# Antibody variants against the copper-sensing transcriptional repressor CsoR

Target, CsoR: MTSYPPGGDARFMSHKKQHASHEDVSKRLKRAKGHLETVIKMIADERPCVDVARQLHAVTKALSAAKSVYIHDHIEHCLDGNHEELDLDEIKEITKYI

Starting antibody Fv, numbered sequentially along each chain: VH: QVQLQESGPGLVKPSETLSLTCTVSGFSIDWYVWHWVRQAPGKGLEWLGVIWPDGDTDYNTPFTSRLTISVDTSKNQFSLKLSSVTAADTAVYYCARGDWYEFDHWGQGTLVTVSS VL: EIVLTQSPDFQSVTPKEKVTITCRASQSISSLVHWYQQKPDQSPKLLIKHAKTLQSGIPSRFSGSGSGTDFTLTINSLEAEDAATYYCQQEGSLLLTFGQGTKLEIK

A model of the two together, with the target as the first chain:
Amino acid sequence: MTSYPPGGDARFMSHKKQHASHEDVSKRLKRAKGHLETVIKMIADERPCVDVARQLHAVTKALSAAKSVYIHDHIEHCLDGNHEELDLDEIKEITKYI
Amino acid sequence: QVQLQESGPGLVKPSETLSLTCTVSGFSIDWYVWHWVRQAPGKGLEWLGVIWPDGDTDYNTPFTSRLTISVDTSKNQFSLKLSSVTAADTAVYYCARGDWYEFDHWGQGTLVTVSS
Amino acid sequence: EIVLTQSPDFQSVTPKEKVTITCRASQSISSLVHWYQQKPDQSPKLLIKHAKTLQSGIPSRFSGSGSGTDFTLTINSLEAEDAATYYCQQEGSLLLTFGQGTKLEIK
Repeated sequence: MTSYPPGGDARFMSHKKQHASHEDVSKRLKRAKGHLETVIKMIADERPCVDVARQLHAVTKALSAAKSVYIHDHIEHCLDGNHEELDLDEIKEITKYI
Repeated sequence: QVQLQESGPGLVKPSETLSLTCTVSGFSIDWYVWHWVRQAPGKGLEWLGVIWPDGDTDYNTPFTSRLTISVDTSKNQFSLKLSSVTAADTAVYYCARGDWYEFDHWGQGTLVTVSS
Repeated sequence: EIVLTQSPDFQSVTPKEKVTITCRASQSISSLVHWYQQKPDQSPKLLIKHAKTLQSGIPSRFSGSGSGTDFTLTINSLEAEDAATYYCQQEGSLLLTFGQGTKLEIK
């Protein structure tokens, strides 16, 4: 999902590409959310600390991967000229979160 | 120790269904995700798909109409069915444990030959 | 689909030498690349995850580097036992793919 104002037929094609990439990121995030809920249950059930730490680490890595996919896909979108002109301020801002 | 072992028929006739089971020992299937990967003789590795403990799956694009991966948590097993096989499906089939998307444990592999 | 292209396809090298294998992705995948070693008639073995992190039990002569589209596996002082085929694999997409492999032989 993006908030920048796209235009015309190029926007339609870019939206379809972004939508497919956003579906991938959304699926990663939904799975990380479900796994995190499981980790919370493990803590409530007093499962061994090492098992909890391993699974919490897995969630952290999954979130980091989802963030990386989202940010890099957005940067590629900006560089491919999805808009009539590059938005250098947006690229500059989003790279802070890498 | 985590061990994975593929089992199933080594010979399958064309147009039939290839069916394999991976038995996981030394670790509960609930906490990881489970992949199938294959390797045709003399060729590289090809990812087939993955199943999560809740039964959710992702399949590689060429296989979406022919591939079914399933899990039986009570037996600590997951399985592969590949329908309508041809000679191109002859390969060594590996099951693998995923720490999500990196394959940190592999079975020994089992050769499946598709031949009349 | 994200295509991984490895280079070279094949290399014959002298023991004790440094070997570099490259993997290039068809689009940026951040550091979401893993490396595997497969010896003849054996299962693959995870060497490096997320481009740079050495898997437990893997000799320190193995290292990985790269981000974006260009990734490198380095073997700093080759041993005879390193004769194998090496694969990169990406998770930059949920449709996981492998590179075509790089076969190393030791002279």

All structures and binding effects described here came from computation, not from measurement.

1. Light Ser93Asn replaced a serine that only grazed target Asp24 and Arg28. This CDR-L3 replacement was predicted to leave binding about as it was. Asparagine stayed just as marginal to the same residues, probably too peripheral to matter, and the starting design remained the parent sequence.

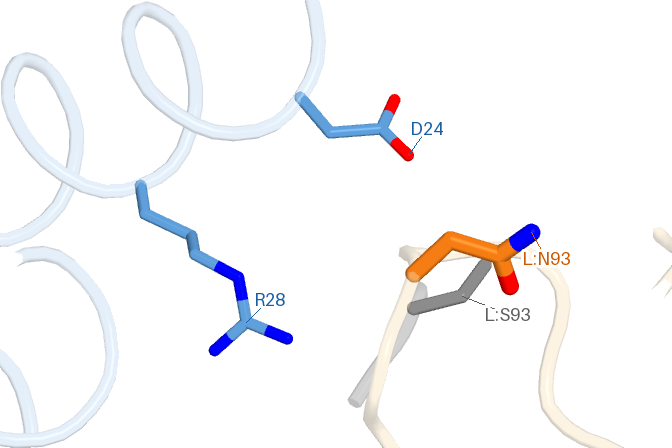
Light Ser93Asn near target Asp24 and Arg28, with the old side chain gray, the new one orange and target residues blue. The close-ups each come from a single predicted structure, whose polar contacts are dashed; some don't hold up in repeat predictions, and the text doesn't count them.

2. Light Glu91Asp shortened a CDR-L3 residue that held target Arg28 through a salt bridge and a backbone hydrogen bond. Placed in the parent sequence, it seemed unfavorable to predicted binding. Aspartate kept the hydrogen bond but lost the salt bridge, suggesting that the charge needed glutamate's extra methylene to reach the arginine.

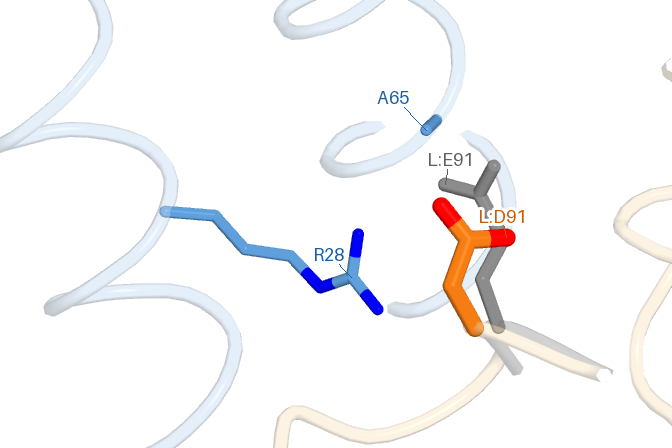
Light Glu91Asp with target Arg28 and Ala65.

3. Heavy Asp58Ala removed a CDR-H2 carboxylate that formed salt bridges with target Lys27 and Arg31. Predicted binding after the replacement was far weaker. The variant could not be placed reliably on the target, so its contacts were unknown, although lost charge pairing was a plausible cause.

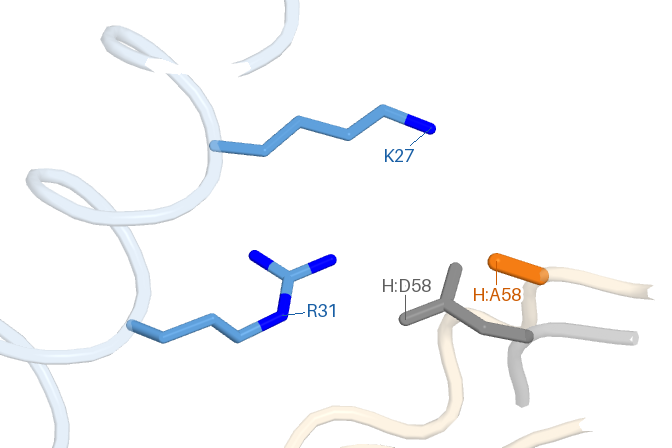
Heavy Asp58Ala with target Lys27 and Arg31.

4. Light Leu32Ile moved the branch point of a CDR-L1 side chain resting against target Ala65. Following the replacement, computed binding was reduced. Isoleucine still met Ala65, so the contacts did not explain the loss; leucine's shape may simply have fitted better.

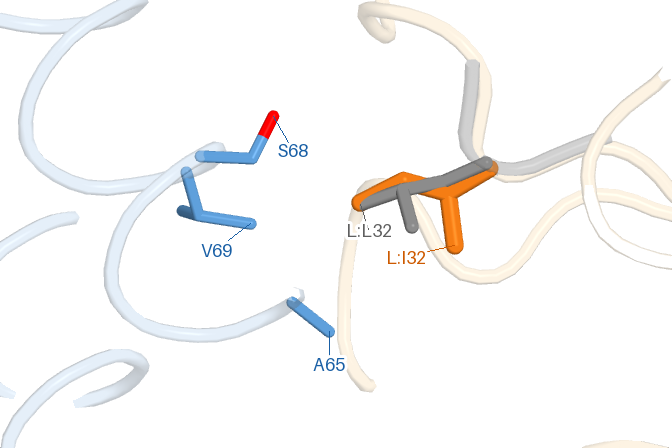
Light Leu32Ile with target Ala65, Ser68 and Val69.

5. Heavy Trp100Tyr exchanged an indole lying against target Arg31, Ala32, His35 and Ala62 for a phenol. This CDR-H3 replacement was predicted to strengthen binding, and the variant became the parent sequence. Tyrosine hydrogen-bonded to target His35 and nestled against it, Ala58 and Ala62, while heavy Trp31 shifted from target Met42 to His35. A smaller ring with a polar tip probably suited this patch of alanines bordered by histidine.

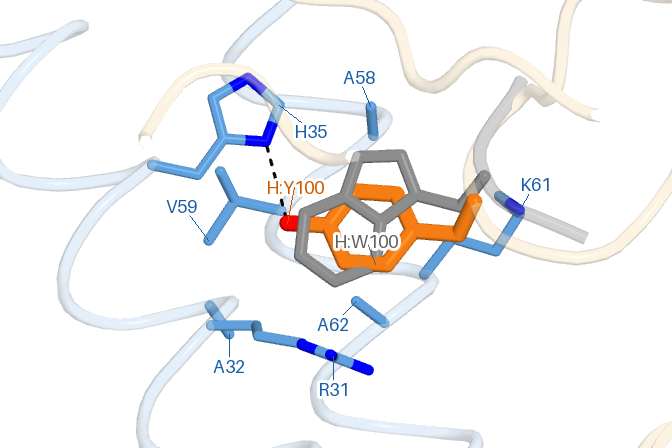
Heavy Trp100Tyr with target Arg31, Ala32, His35, Ala58 and Ala62.

6. Light Ser30Arg replaced a CDR-L1 serine that hydrogen-bonded to target Ser68 and touched His72. In the model, the replacement appeared unfavorable to binding. Arginine lay along target Val69 and His72 and formed a salt bridge with Asp73, but the Ser68 bond disappeared, as did the backbone hydrogen bond between light Leu94 and target Asp24. Heavy-chain contacts shifted too, so accommodating the long side chain may have cost more than the salt bridge returned.

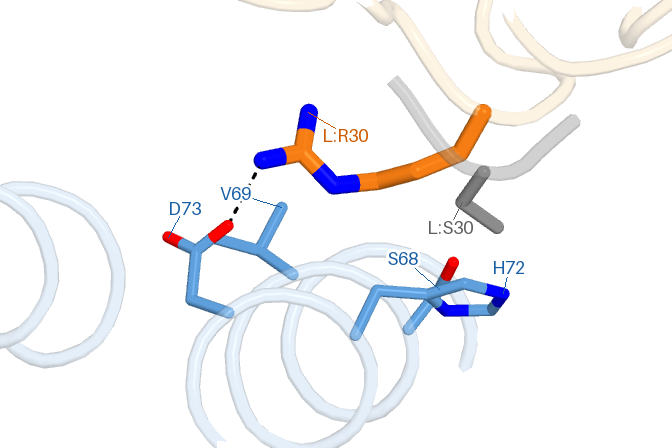
Light Ser30Arg with target Ser68, Val69, His72 and Asp73.

7. Heavy Tyr100Arg put a flexible cation in place of the ring that contacted target His35, Ala58 and Ala62. Modelled binding afterward was much weaker. Arginine retained a hydrogen bond to His35 and contact with Ala62, but lost the close fit against His35 and Ala58. The hydrogen bond alone was apparently insufficient, and positive charge may have been unwelcome near target Arg31 and Lys61.

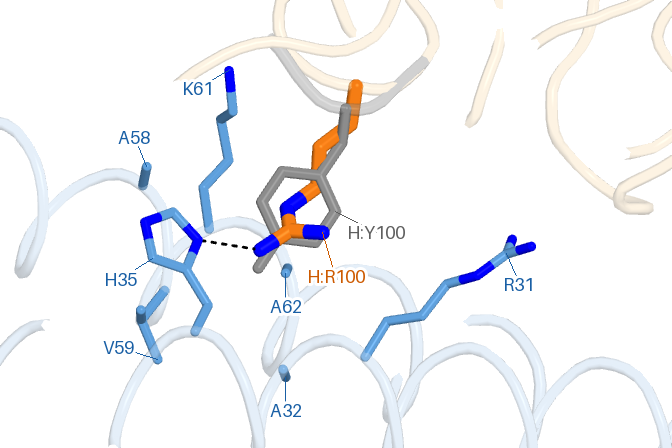
Heavy Tyr100Arg with target Arg31, His35, Ala58, Lys61 and Ala62.

8. Heavy Trp31Arg replaced the CDR-H1 indole that leaned on target His35 and Thr38. Following this replacement, predicted binding was reduced. Arginine instead met target Met42 and Gln55 and came close to Arg47. Charge repulsion and the loss of a broad aromatic surface probably both contributed.

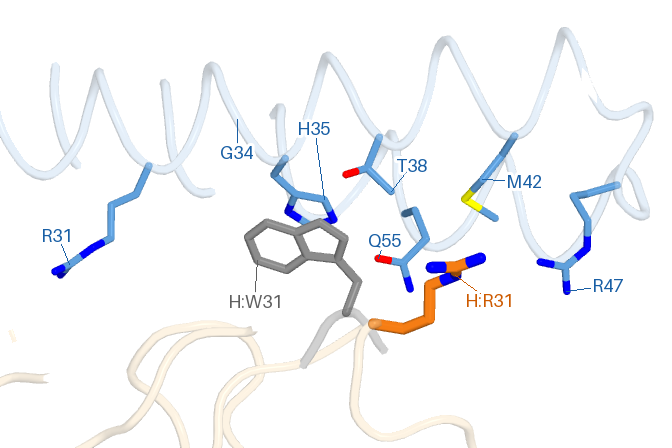
Heavy Trp31Arg with target His35, Thr38, Met42, Arg47 and Gln55.

9. Heavy Asp58Asn turned the carboxylate paired with target Lys27 and Arg31 into a neutral amide. This CDR-H2 replacement was computed to weaken binding. Asparagine merely brushed Lys27, and heavy Trp31 moved from target His35 to Met42. Because asparagine is nearly the size of aspartate, the result pointed to a need for charge, consistent with the alanine variant.

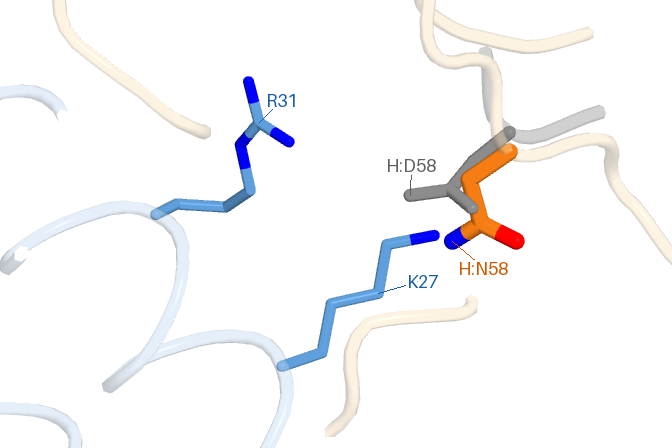
Heavy Asp58Asn with target Lys27 and Arg31.

10. Light Leu32Phe introduced a ring where leucine touched target Ala65. Within the parent sequence, it seemed unfavorable to computed binding. Phenylalanine reached target Val69 as well as Ala65, but light Leu94 lost its backbone hydrogen bond to target Asp24. Together with the isoleucine variant, this suggested that fit mattered more here than hydrophobic area.

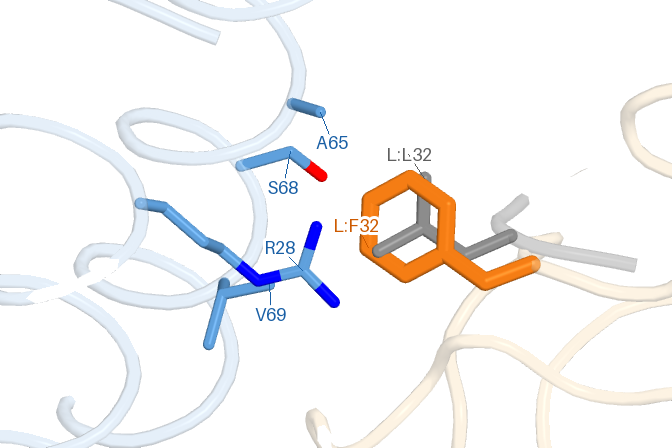
Light Leu32Phe with target Arg28, Ala65, Ser68 and Val69.

11. Light Gly92Tyr added a large side chain where a CDR-L3 glycine scarcely reached target Arg28 and Val69. Predicted binding after the replacement was stronger, and this variant, also carrying heavy Tyr100, became the parent sequence. The new ring settled against target Val69 and His72, while light Ser28 gained a hydrogen bond and close contact with His72. Tyrosine likely filled unused space beside the target helix and may have helped position CDR-L1.

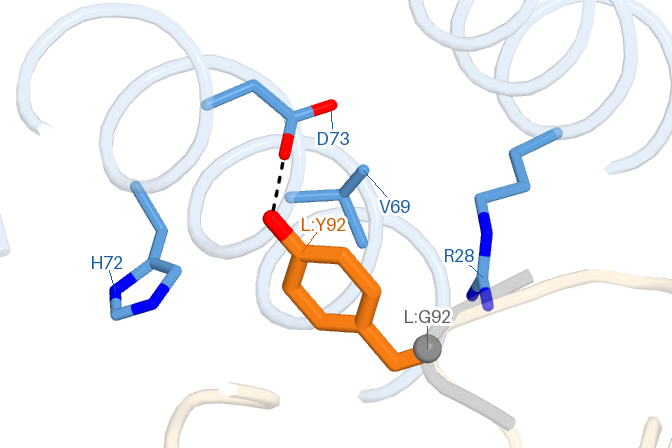
Light Gly92Tyr with target Arg28, Val69, His72 and Asp73.

12. Heavy Tyr100Asn substituted a short amide for the tyrosine that hydrogen-bonded to target His35 and rested against it and Ala62. Following the replacement, modelled binding was greatly reduced. Asparagine gave up those contacts and hydrogen-bonded to the backbone of target Ala58. Heavy Trp31 also left target His35, and heavy Asp30 lost a salt bridge with target Arg47. The amide was probably too small to span the site.

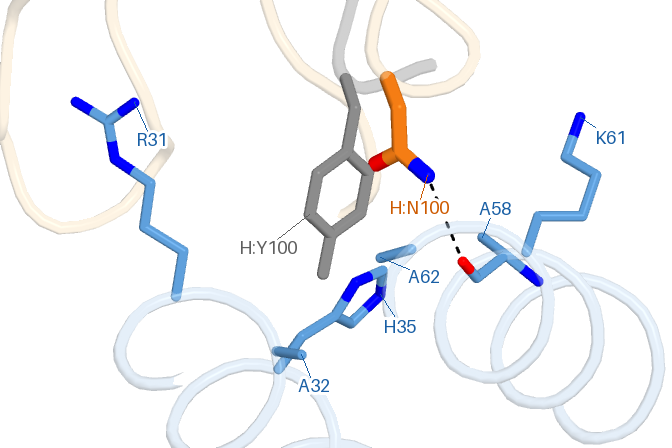
Heavy Tyr100Asn with target His35, Ala58 and Ala62.

13. Light Tyr92Leu exchanged the ring lying on target Val69 and His72 for an aliphatic side chain. This CDR-L3 replacement was predicted to weaken binding greatly. Leucine touched the same residues, and light Ser28 even gained a backbone hydrogen bond to target His72, so the contacts left the loss unexplained. A flat aromatic face may have complemented the histidine better.

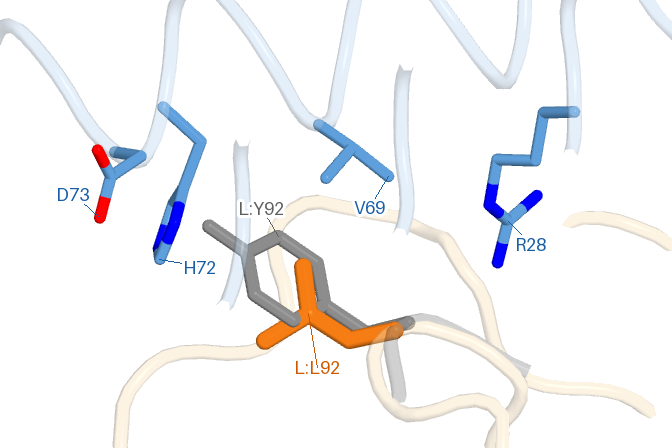
Light Tyr92Leu with target Arg28, Val69, His72 and Asp73.

14. Heavy Asp58Asn again neutralized the partner of target Lys27 and Arg31, now with light Tyr92 present. In this parent sequence too, it appeared unfavorable to predicted binding. Asparagine made no persistent contact with the target. Heavy Asp54 picked up a salt bridge with target Arg31, while heavy Asp30 lost its own with target Arg47. The neighboring acid apparently could not make up for the missing charge.

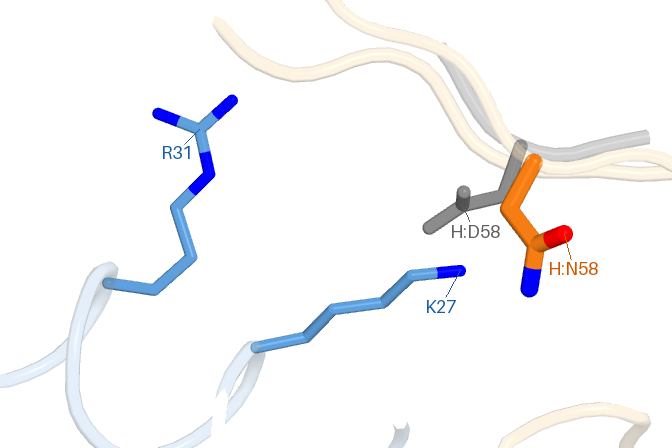
Heavy Asp58Asn with target Lys27 and Arg31.

15. Heavy Tyr101Leu replaced a CDR-H3 ring that only skimmed target Arg28 and Arg31. Computed binding afterward was far weaker. Leucine still grazed Arg28, so direct contacts explained little. Among wider shifts, heavy Asp30 parted from target Arg47, heavy Trp31 from target His35, and light Leu32 from target Ala65. Changes in both chains suggested that the tyrosine had supported the arrangement of the loops.

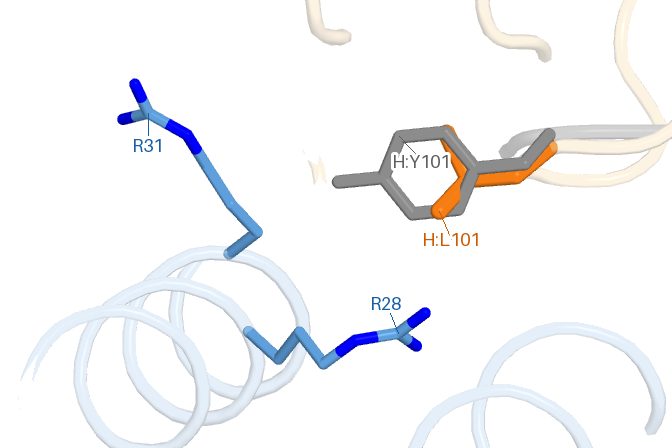
Heavy Tyr101Leu with target Arg28 and Arg31.

16. Heavy Asp99Phe placed a hydrophobic ring where a CDR-H3 aspartate formed a salt bridge with target Lys61. Following the replacement, predicted binding was reduced. Phenylalanine pressed against target His57, Ala58 and Lys61, but the salt bridge was gone, as were those from heavy Glu102 to target Lys61 and heavy Asp30 to target Arg47. The added surface probably did not repay the lost charge pairing.

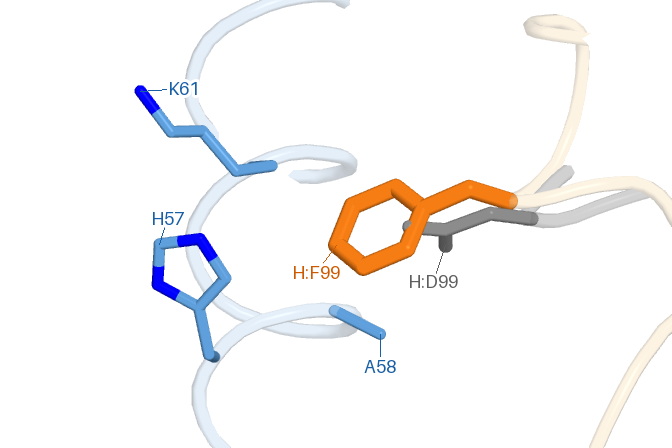
Heavy Asp99Phe with target His57, Ala58 and Lys61.

The best design overall was variant 11, which combined heavy Trp100Tyr with light Gly92Tyr. Its predicted binding was far better than that of the starting design, and its interface was modelled with confidence.

Final sequence: VH: QVQLQESGPGLVKPSETLSLTCTVSGFSIDWYVWHWVRQAPGKGLEWLGVIWPDGDTDYNTPFTSRLTISVDTSKNQFSLKLSSVTAADTAVYYCARGDYYEFDHWGQGTLVTVSS VL: EIVLTQSPDFQSVTPKEKVTITCRASQSISSLVHWYQQKPDQSPKLLIKHAKTLQSGIPSRFSGSGSGTDFTLTINSLEAEDAATYYCQQEYSLLLTFGQGTKLEIK

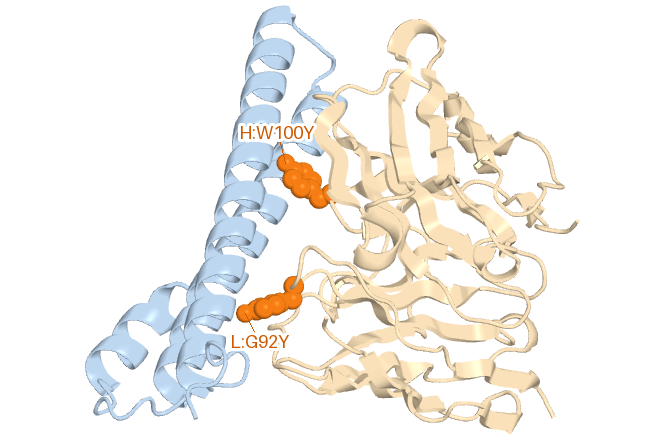
The whole final complex, with the target pale blue, the binder pale orange, and the side chains of heavy Tyr100 and light Tyr92 as orange spheres.

Against CsoR, the predictions favored acidic side chains opposite the target's basic ones: heavy Asp58 at target Lys27 and Arg31, heavy Asp99 at target Lys61, and light Glu91, with its full reach, at target Arg28. They also favored aromatic rings on the helical surfaces: heavy Tyr100 at target His35 and Ala62, heavy Trp31 at target His35 and Thr38, and light Tyr92 at target Val69 and His72. Of the residues tried, leucine was preferred at light position 32, opposite target Ala65, and tyrosine at heavy position 101 despite its faint direct contact. Light position 93 accepted either serine or asparagine.

The predictions disfavored neutralizing heavy Asp58 or Asp99, shortening light Glu91, trading the favored rings for nonaromatic side chains, and placing arginine at heavy position 31 or 100 or light position 30. Extra contact was no reliable guide: the variants predicted to bind best matched both the charge and the shape of the target surface.